# Mutating a minibinder against a CarD family regulator

The target was a CarD family transcriptional regulator, or possibly one domain of it. Its binding site combined an exposed strand edge with a neighbouring patch of hydrophobic side chains, bordered by charged residues. All structures and binding effects described here were predicted by computation, and none was measured.

Target sequence: MFQEGDKIIYPMYGAGIIEKVEEKESLEGLGKYYIIRIPNGNLRISLKADKSRLMGLRKIGGRKEIAETLCKVAGTTASHSENWNQRYKDNLEKMKTGQLFEVVEVVKSLYDREKTKGLSSNEKKLLSTGKRIVLSEIIYSYDIDLEKAEDLLANLVLNC

Starting binder, 75 residues: DEERLVEFGFLDLYQEFLEEDDGDFDIEDFEEALEEAFRERFASVSVRRSADGRHVTVVARSFRGKLYAAEAERL

Predicted starting complex, target first:
């Protein structure tokens, strides 16, 4: 259950803020809605509150939790399907969970692949999306600008 | 999951249209694109823009008749 002012992650779209919690009538009946501003995606989303769990919405992590998650992923070696279609689907499903570990794992996997084999157009978009999501959470949690968030992400990965 | 499909499908396509046409897209073109994206999983789709032009609403009907709605607006 979220309140106005809560900072959250919307899977696939990144960090946002619950701008308002309102009761309103819609085609799905009278209900509680979250009005969510997601600056990174240039969107304001109206979401019925009882769908938030299904969609994977969560509060942003704290600084320590984020740092621990980044370090954990940095120490892993991902195993991937040989089939590019299945690999893309697997990565997309991980992104849709909205869980930081899953998203960072996709980012690391695609980053490493770009260095060796290159990426398809869809994979490049997925990598860009994943990086934007992770950076948006860092920006909101640490209350810093993009350049500092990029430096922090690089430092956390390197100093684990 | 039909609720997740409608929410993610709508938002993904909406963001794409906002980027390509500087947010000045034809709502009928968007509806056609969404109908194509949803045709295997939903019986019908309708899209409308609010009277004040600020946001877009989609309603999708499943083959079993259940209605799903999503809405968003550009910042």
């Amino acid at each position: 259950m979220f309140q106005e002012g809560d900072k959250i992650i919307y899977p696939m779209y990144g960090a946002g803020i619950i701008e308002k919690v309102e009761e309103k009538e819609s085609l799905e009946g009278l209900g509680k809605y979250y009005i969510i501003r997601i600056p990174n995606g240039n969107l304001r989303i109206s979401l019925k509150a009882d769908k938030s769990r299904l969609m994977g919405l969560r509060k942003i992590g704290g600084r320590k939790e984020i740092a621990e998650t980044l370090c954990k992923v940095a120490g892993t070696t991902a195993s991937h399907s040989e089939n590019w279609n299945q690999r893309y689907k697997d990565n997309l499903e991980k992104m849709k969970t909205g869980q930081l570990f899953e998203v960072v794992e996709v980012v690391k996997s695609l980053y490493d692949r770009e260095k060796t084999k290159g990426l398809s157009s869809n994979e490049k978009k997925l990598l860009s999306t994943g990086k934007r999501i992770v950076l948006s959470e860092i920006i909101y949690s640490y209350d810093i600008d993009l350049e500092k968030a990029e430096d922090l992400l690089a430092n956390l990965v390197l100093n684990c | 999951d039909e609720e997740r499909l409608v929410e993610f499908g709508f938002l993904d396509l909406y963001q794409e249209f906002l980027e390509e046409d500087d947010g000045d897209f034809d709502i009928e073109d968007f509806e056609e694109a969404l109908e194509e994206a949803f045709r295997e999983r939903f019986a019908s789709v309708s899209v409308r823009r609010s009277a004040d032009g600020r946001h877009v609403t989609v309603v999708a009907r499943s083959f079993r008749g259940k209605l799903y709605a999503a809405e968003a607006e550009r910042l």

The binder's first helix lay across the target's Tyr10, Pro11, Met12, Tyr13, Leu54 and Met55. Its third strand and tail ran alongside the target's Asn42 to Ser46. Each round mutated the best binder so far, called the reference.

## Round 1: Asp1Leu and Glu71Gln

Asp1, at the binder's N-terminus, touched the target's Leu54. Glu71, in the third strand, formed a salt bridge with the target's Lys24 and hydrogen-bonded to Ser46.

Predicted binding was reduced. Leu1 found no steady partner. Gln71 kept the backbone pairing with Ser46 but lost the additional hydrogen bond and, being neutral, the salt bridge. Either mutation could have been responsible.

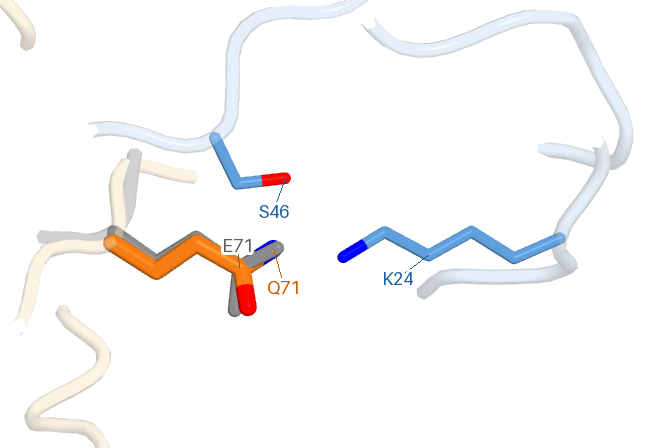
Glu71Gln beside the target's Lys24 and Ser46, with the old side chain gray, the new one orange and target residues blue. Dashes in these pictures mark polar contacts in a single prediction; the text counts only contacts that most of the models share.

## Round 2: Phe8Tyr and Asp12Ser

Both positions lay in the first helix. Phe8 nestled against the target's Pro11, Met12, Tyr13 and Met55, while the backbone of Asp12 hydrogen-bonded to Tyr13.

By the model, this variant was less likely to bind. Ser12 kept the backbone bond, and Tyr8 added hydrogen bonds to the target backbone at Pro11 and Met55. However, the binder's Arg4 lost its bond to the target's Leu54. Burying a hydroxyl may have cost more than it returned, although the serine could also have contributed.

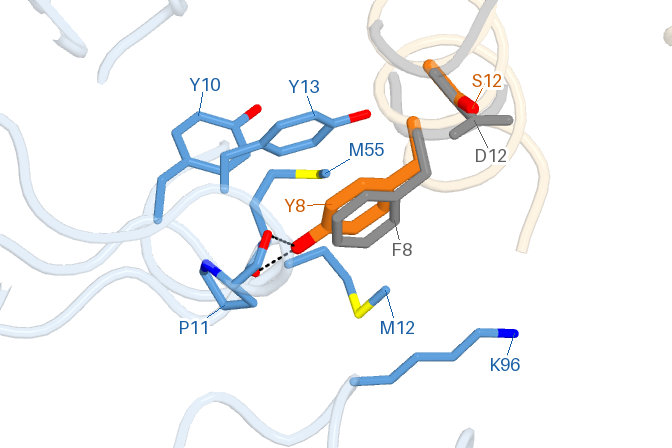
Phe8Tyr and Asp12Ser with the target's Tyr10 to Tyr13, Met55 and Lys96.

## Round 3: Leu11Ile and Glu71Asp

Leu11, in the first helix, rested on the target's Tyr10, Tyr13 and Ile45. Glu71 engaged the target's Lys24 and Ser46.

The pair improved predicted binding and became the reference. Ile11 exchanged Ile45 for Met12 while keeping both tyrosines. Asp71 gave up the salt bridge and backbone pairing, instead hydrogen-bonding to the backbone and side chain of Ser46. The branched isoleucine may have fitted the patch better, or the shorter acid may have suited the strand edge. Evidently the Lys24 salt bridge was dispensable.

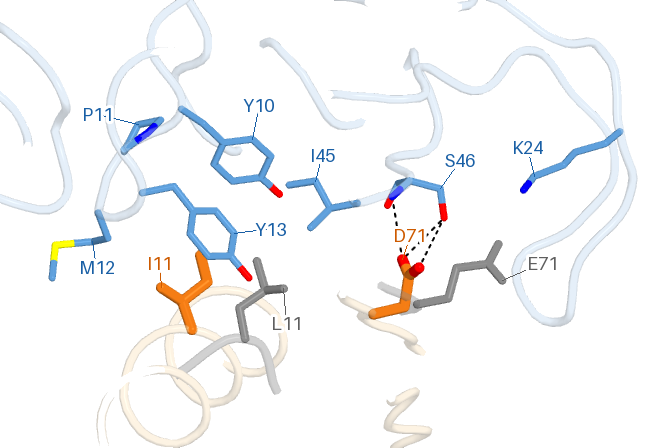
Leu11Ile and Glu71Asp with the target's Tyr10 to Tyr13, Lys24, Ile45 and Ser46.

## Round 4: Phe8Arg and Gln15Val

In the new reference, Phe8 touched the target's Pro11, Met12, Met55 and Lys96. Gln15, further along the helix, leaned on the target's Tyr13.

Predicted binding was greatly reduced, and the model could not place the binder with confidence. Arginine probably suited the mostly hydrophobic pocket poorly, and valine, which favors strands, may have weakened the helix.

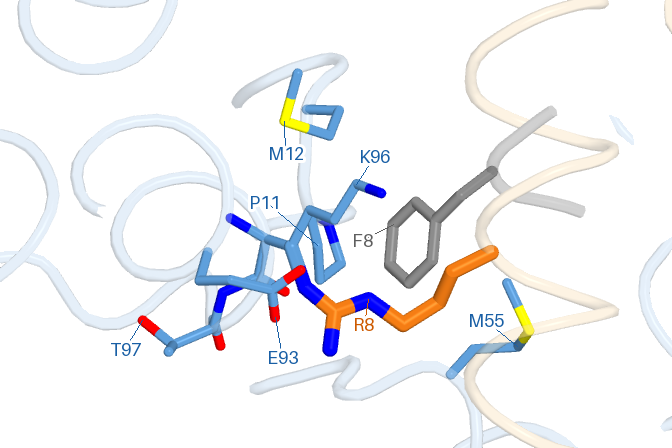
Phe8Arg among the target's Pro11, Met12, Met55, Glu93, Lys96 and Thr97.

## Round 5: Gln15Val, Ala72Ile and Leu75Ser

Gln15 contacted the target's Tyr13, while Ala72, in the third strand, only grazed Tyr13, Arg44 and Ile45. The terminal Leu75 lay against the target's Arg37, Leu43 and Arg44 and paired backbones with Asn42.

The model judged this variant much less likely to bind and gave no reliable arrangement. Serine would offer far less packing surface than leucine, and isoleucine might crowd the strand, but the three effects could not be separated.

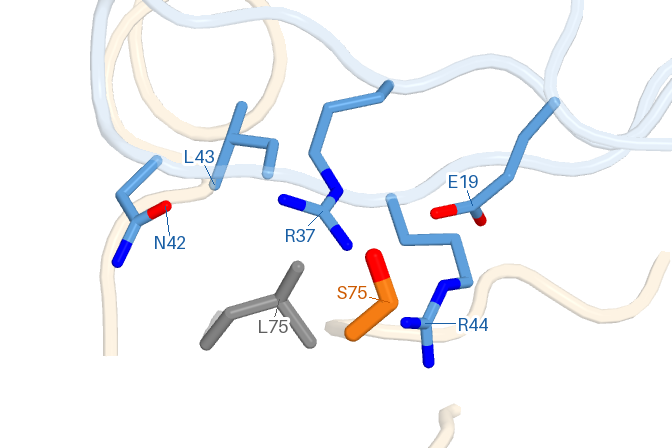
Leu75Ser, overlaid on the earlier design's pose, with the target's Glu19, Arg37 and Asn42 to Arg44.

## Round 6: Glu19Ala, Asp22Glu and Glu35Lys

Glu19, in the first helix, brushed the target's Arg132. Neither Asp22, in a loop, nor Glu35, in the second helix, had a steady target partner.

Predicted binding was improved, and all three mutations were carried forward into the reference. None of the new side chains touched the target steadily, and the binder's Asp71 traded one hydrogen bond to the target's Ser46 for packing. The contacts did not explain the gain. Reducing the negative charge of this very acidic binder may have helped indirectly.

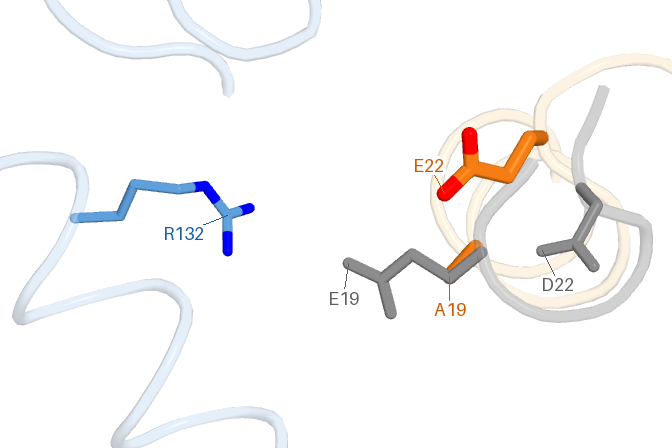
Glu19Ala and Asp22Glu, shown with the target's Arg132.

## Round 7: Phe8Arg and Gln15Val

This pair was now tried on the updated reference. Phe8 occupied the same pocket, and Gln15 both touched the target's Tyr13 and hydrogen-bonded to the backbone of Met12.

Again predicted binding was sharply reduced, with no dependable placement. Valine could not have supplied that side-chain hydrogen bond, a possible cost on top of losing the aromatic ring.

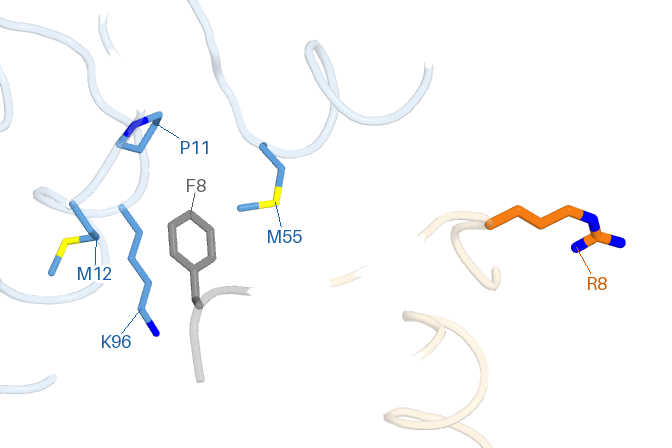
Phe8Arg, overlaid on the earlier design's pose, with the target's Pro11, Met12, Met55 and Lys96.

## Round 8: Arg4Glu and Phe8Arg

Arg4 lay against the target's Leu54 and hydrogen-bonded to its backbone. Phe8 filled the adjacent pocket, one helical turn away.

Binding became far less likely by the model, which settled on no clear complex. Glutamate cannot donate a hydrogen bond to a backbone carbonyl, so two neighbouring anchors may have failed together.

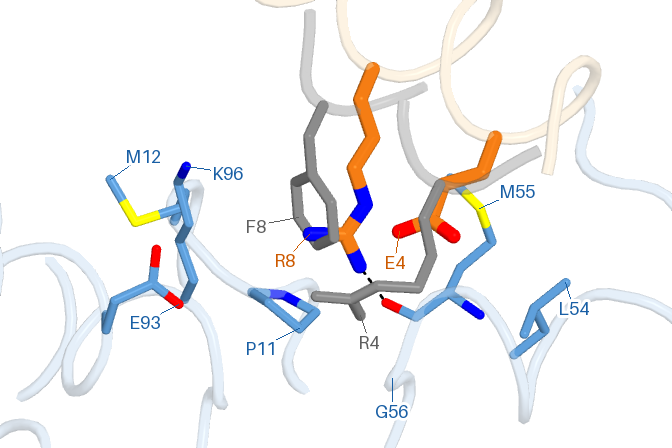
Phe8Arg and Arg4Glu with target residues including Pro11, Met12, Leu54, Met55 and Lys96.

## Round 9: Phe8Arg, Val59Thr and Leu67Val

Alongside the pocket residue Phe8, two strand residues changed. Val59 touched the target's Leu27, and Leu67 skimmed Leu27 and Glu28.

A large reduction in predicted binding followed, and the binder's position was uncertain. Arginine at position 8 was again a suspect, though the strand mutations could have loosened the contact with the target's Leu27 loop.

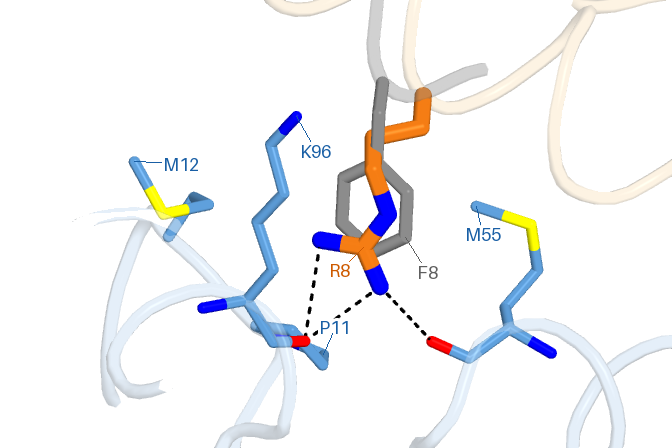
Phe8Arg beside the target's Pro11, Met12, Met55 and Lys96.

## Round 10: Gln15Val and Ala69Val

Gln15 engaged the target's Met12 and Tyr13. Ala69, in the third strand, sat against the target's Glu28, and its backbone hydrogen-bonded to Glu28 and Lys51.

The variant was much less likely to bind, by the model, and lacked a trustworthy placement. Phe8 was intact, so the damage arose elsewhere, perhaps from the missing glutamine or from added bulk at position 69.

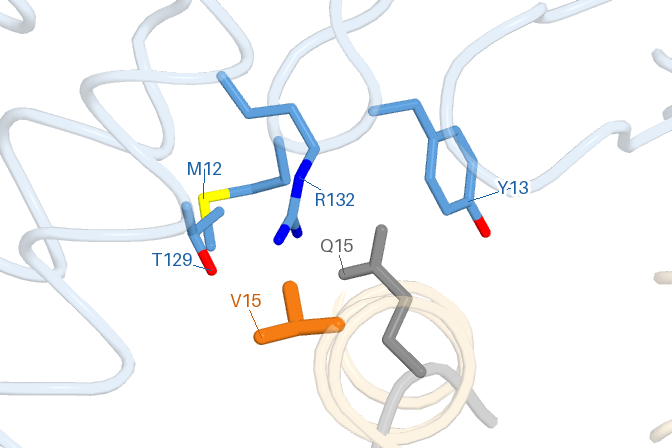
Gln15Val with the target's Met12, Tyr13, Thr129 and Arg132.

## Round 11: Arg4Glu, Gln15Val and Leu18Val

All three lay in the first helix. Arg4 and Gln15 hydrogen-bonded to the target backbone at Leu54 and Met12, respectively, while Leu18 made glancing contact with Leu43.

Predicted binding was heavily reduced, and no convincing complex emerged. Both hydrogen-bond donors were gone, and the paired valines may have destabilized the helix.

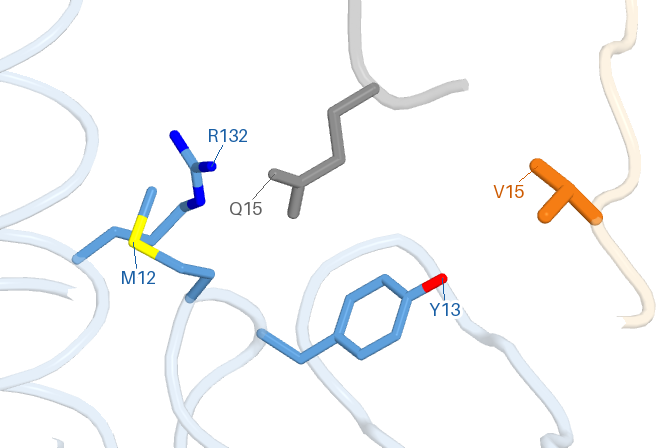
Gln15Val, overlaid on the earlier design's pose, with the target's Met12, Tyr13 and Arg132.

## Round 12: Phe8Arg and Val58Ala

Phe8 contacted the target's Pro11, Met12, Met55 and Lys96. Val58, in the second strand, had no steady target partner.

Predicted binding was greatly reduced, though this time the contacts could be read. Arg8 kept only Met55 from the pocket and gained a backbone hydrogen bond to the target's Tyr13. The binder's Ile11 lost the target's Tyr10 and Met12, and Gln15 lost its hydrogen bond. This suggested that the helix had shifted without its ring. Ala58 remained away from the target, but could have affected the binder's fold.

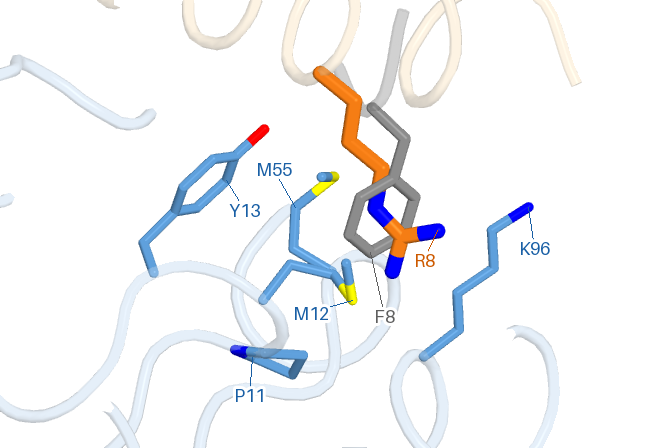
Phe8Arg with the target's Pro11 to Tyr13, Met55 and Lys96.

## Round 13: Phe8Arg, Val58Ala and Val59Thr

The previous pair was joined by a mutation at Val59, which rested on the target's Leu27.

The model rated binding far less likely than for the reference. Thr59 preserved the Leu27 contact. Arg8 reached the target's Lys96 and hydrogen-bonded to its backbone, but this brought like charges together. Pro11 and Met12 again went without the ring, a plausible common cause.

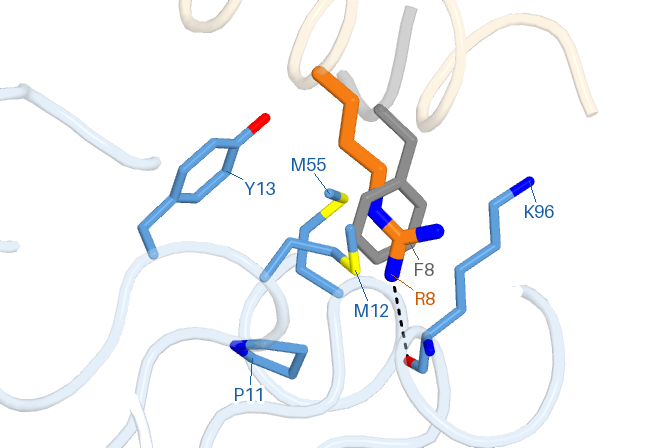
Phe8Arg near the target's Pro11, Met12, Tyr13, Met55 and Lys96.

## Round 14: Arg4Glu, Phe8Arg and Ala69Val

Arg4 held the target's Leu54, Phe8 filled its pocket, and the backbone of Ala69 bonded to the target's Glu28 and Lys51.

The result was a steep reduction in predicted binding. Glu4 and Arg8 both packed only on the target's Met55. Val69 touched Leu27 and Glu28 but lost its backbone hydrogen bonds, and Asp71 lost its bond to the target's Ser46. Both helix and strand appeared to be seated less well.

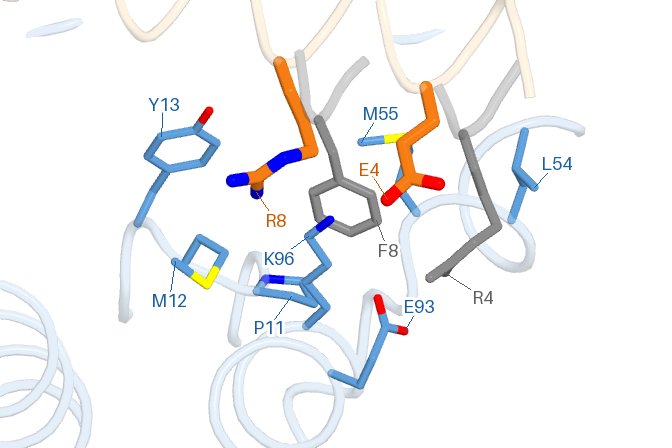
Phe8Arg and Arg4Glu with target residues including Pro11 to Tyr13, Leu54, Met55 and Lys96.

## Round 15: Phe8Leu and Leu75Ile

Phe8 sat in the pocket bounded by the target's Pro11 and Met55, while Leu75 covered the target's Arg37 and Asn42 to Arg44.

Although both mutations stayed hydrophobic, predicted binding was greatly reduced. Ile75 retained the same partners, but Leu8 no longer reached Pro11. The binder's Asp71 parted from the target's Ser46, and its Glu7 approached the like-charged Glu28. Leucine may have underfilled the pocket, or isoleucine's branching may have disturbed the strand.

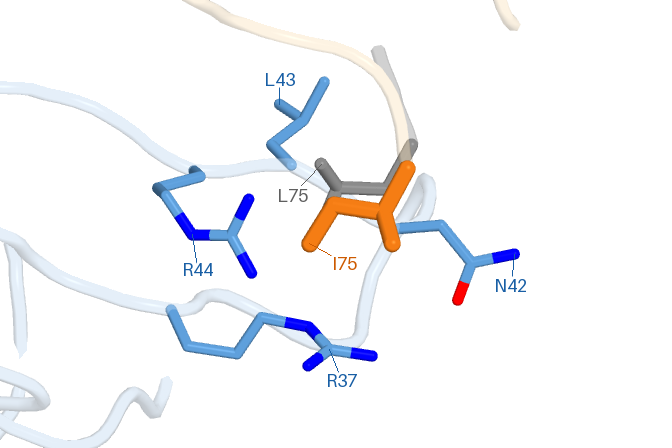
Leu75Ile against the target's Arg37, Asn42, Leu43 and Arg44.

## Round 16: Glu3Lys, Tyr68Gln and Ala69Phe

Glu3, in the first helix, touched the target's Lys51 and Leu54. In the third strand, Tyr68 grazed the target's Glu28, and Ala69 bonded to Glu28 and Lys51.

By the model, binding was much less likely, and the arrangement was unresolved. Lys3 would face another positive charge, and phenylalanine probably needed more room than position 69 offered. Losing Tyr68 might also have affected the fold.

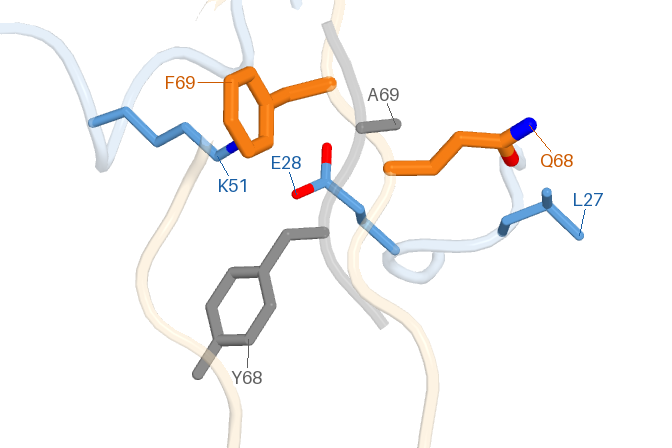
Ala69Phe and Tyr68Gln, overlaid on the earlier design's pose, with the target's Leu27, Glu28 and Lys51.

## Round 17: Arg74Tyr and Leu75Phe

Arg74, ending the third strand, lightly touched the target's Asn42 and Leu43. Leu75 packed on those residues and on Arg37 and Arg44.

Predicted binding was strongly reduced. Tyr74 settled on Asn42, and Phe75 kept the leucine's partners. Further away, the binder's Ile11 and Gln15 both lost the target's Met12. The bulkier tail may have displaced the helix, but the local contacts gave no clear explanation.

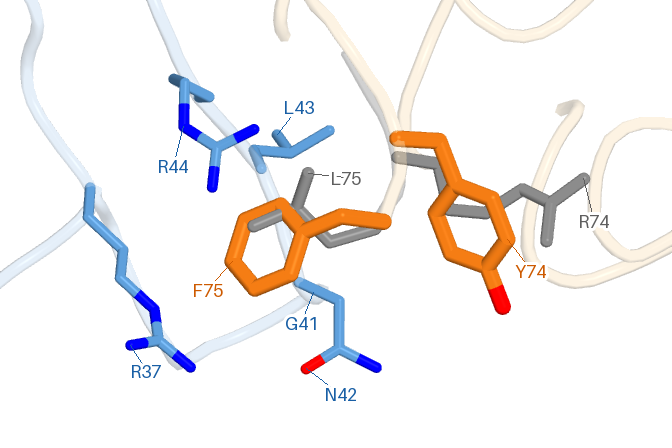
Leu75Phe and Arg74Tyr with the target's Arg37 and Gly41 to Arg44.

## The resulting design

The best design came from round 6 and carried Leu11Ile, Glu71Asp, Glu19Ala, Asp22Glu and Glu35Lys. Its predicted binding was greatly improved over the start, and its interface was modelled with confidence.

Final binder: DEERLVEFGFIDLYQEFLAEDEGDFDIEDFEEALKEAFRERFASVSVRRSADGRHVTVVARSFRGKLYAADAERL

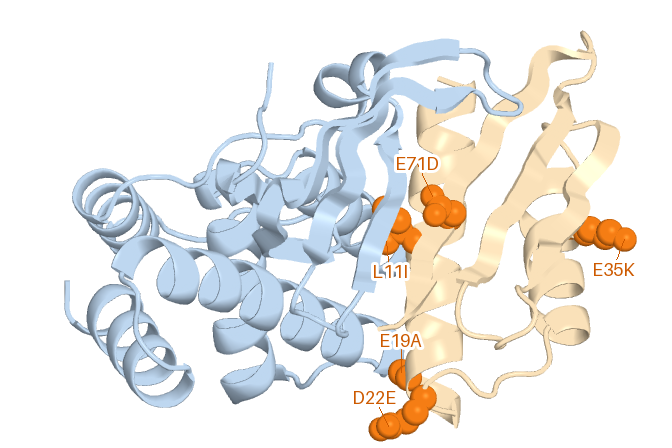
The whole final complex, with the target pale blue, the binder pale orange and side chains that differ from the start as orange spheres.

## What this target wants from a binder

On the binder's helix, the predictions favored phenylalanine at position 8, against the target's Pro11, Met12 and Met55, and isoleucine at 11, over Tyr10 and Tyr13. They also favored the hydrogen-bond donors Arg4 and Gln15, which reached the target backbone. The binder's Glu3 and Glu7 sat beside the target's Lys51, and its Tyr14 covered Leu43.

Along the binder's sheet and tail, the favored design had valine at 59 against the target's Leu27, a small alanine at 69 by Glu28, aspartate at 71 on Ser46, glutamate at 73 paired with Arg44, and leucine at 75. A less acidic surface outside the interface may also have helped.

The predictions argued most consistently against arginine at 8 and valine at 15. They also disfavored variants with tyrosine or leucine at 8, glutamate at 4, larger residues at 69, or serine, isoleucine or phenylalanine at 75. Because every mutation was tested alongside others, these preferences remain inferences about individual positions.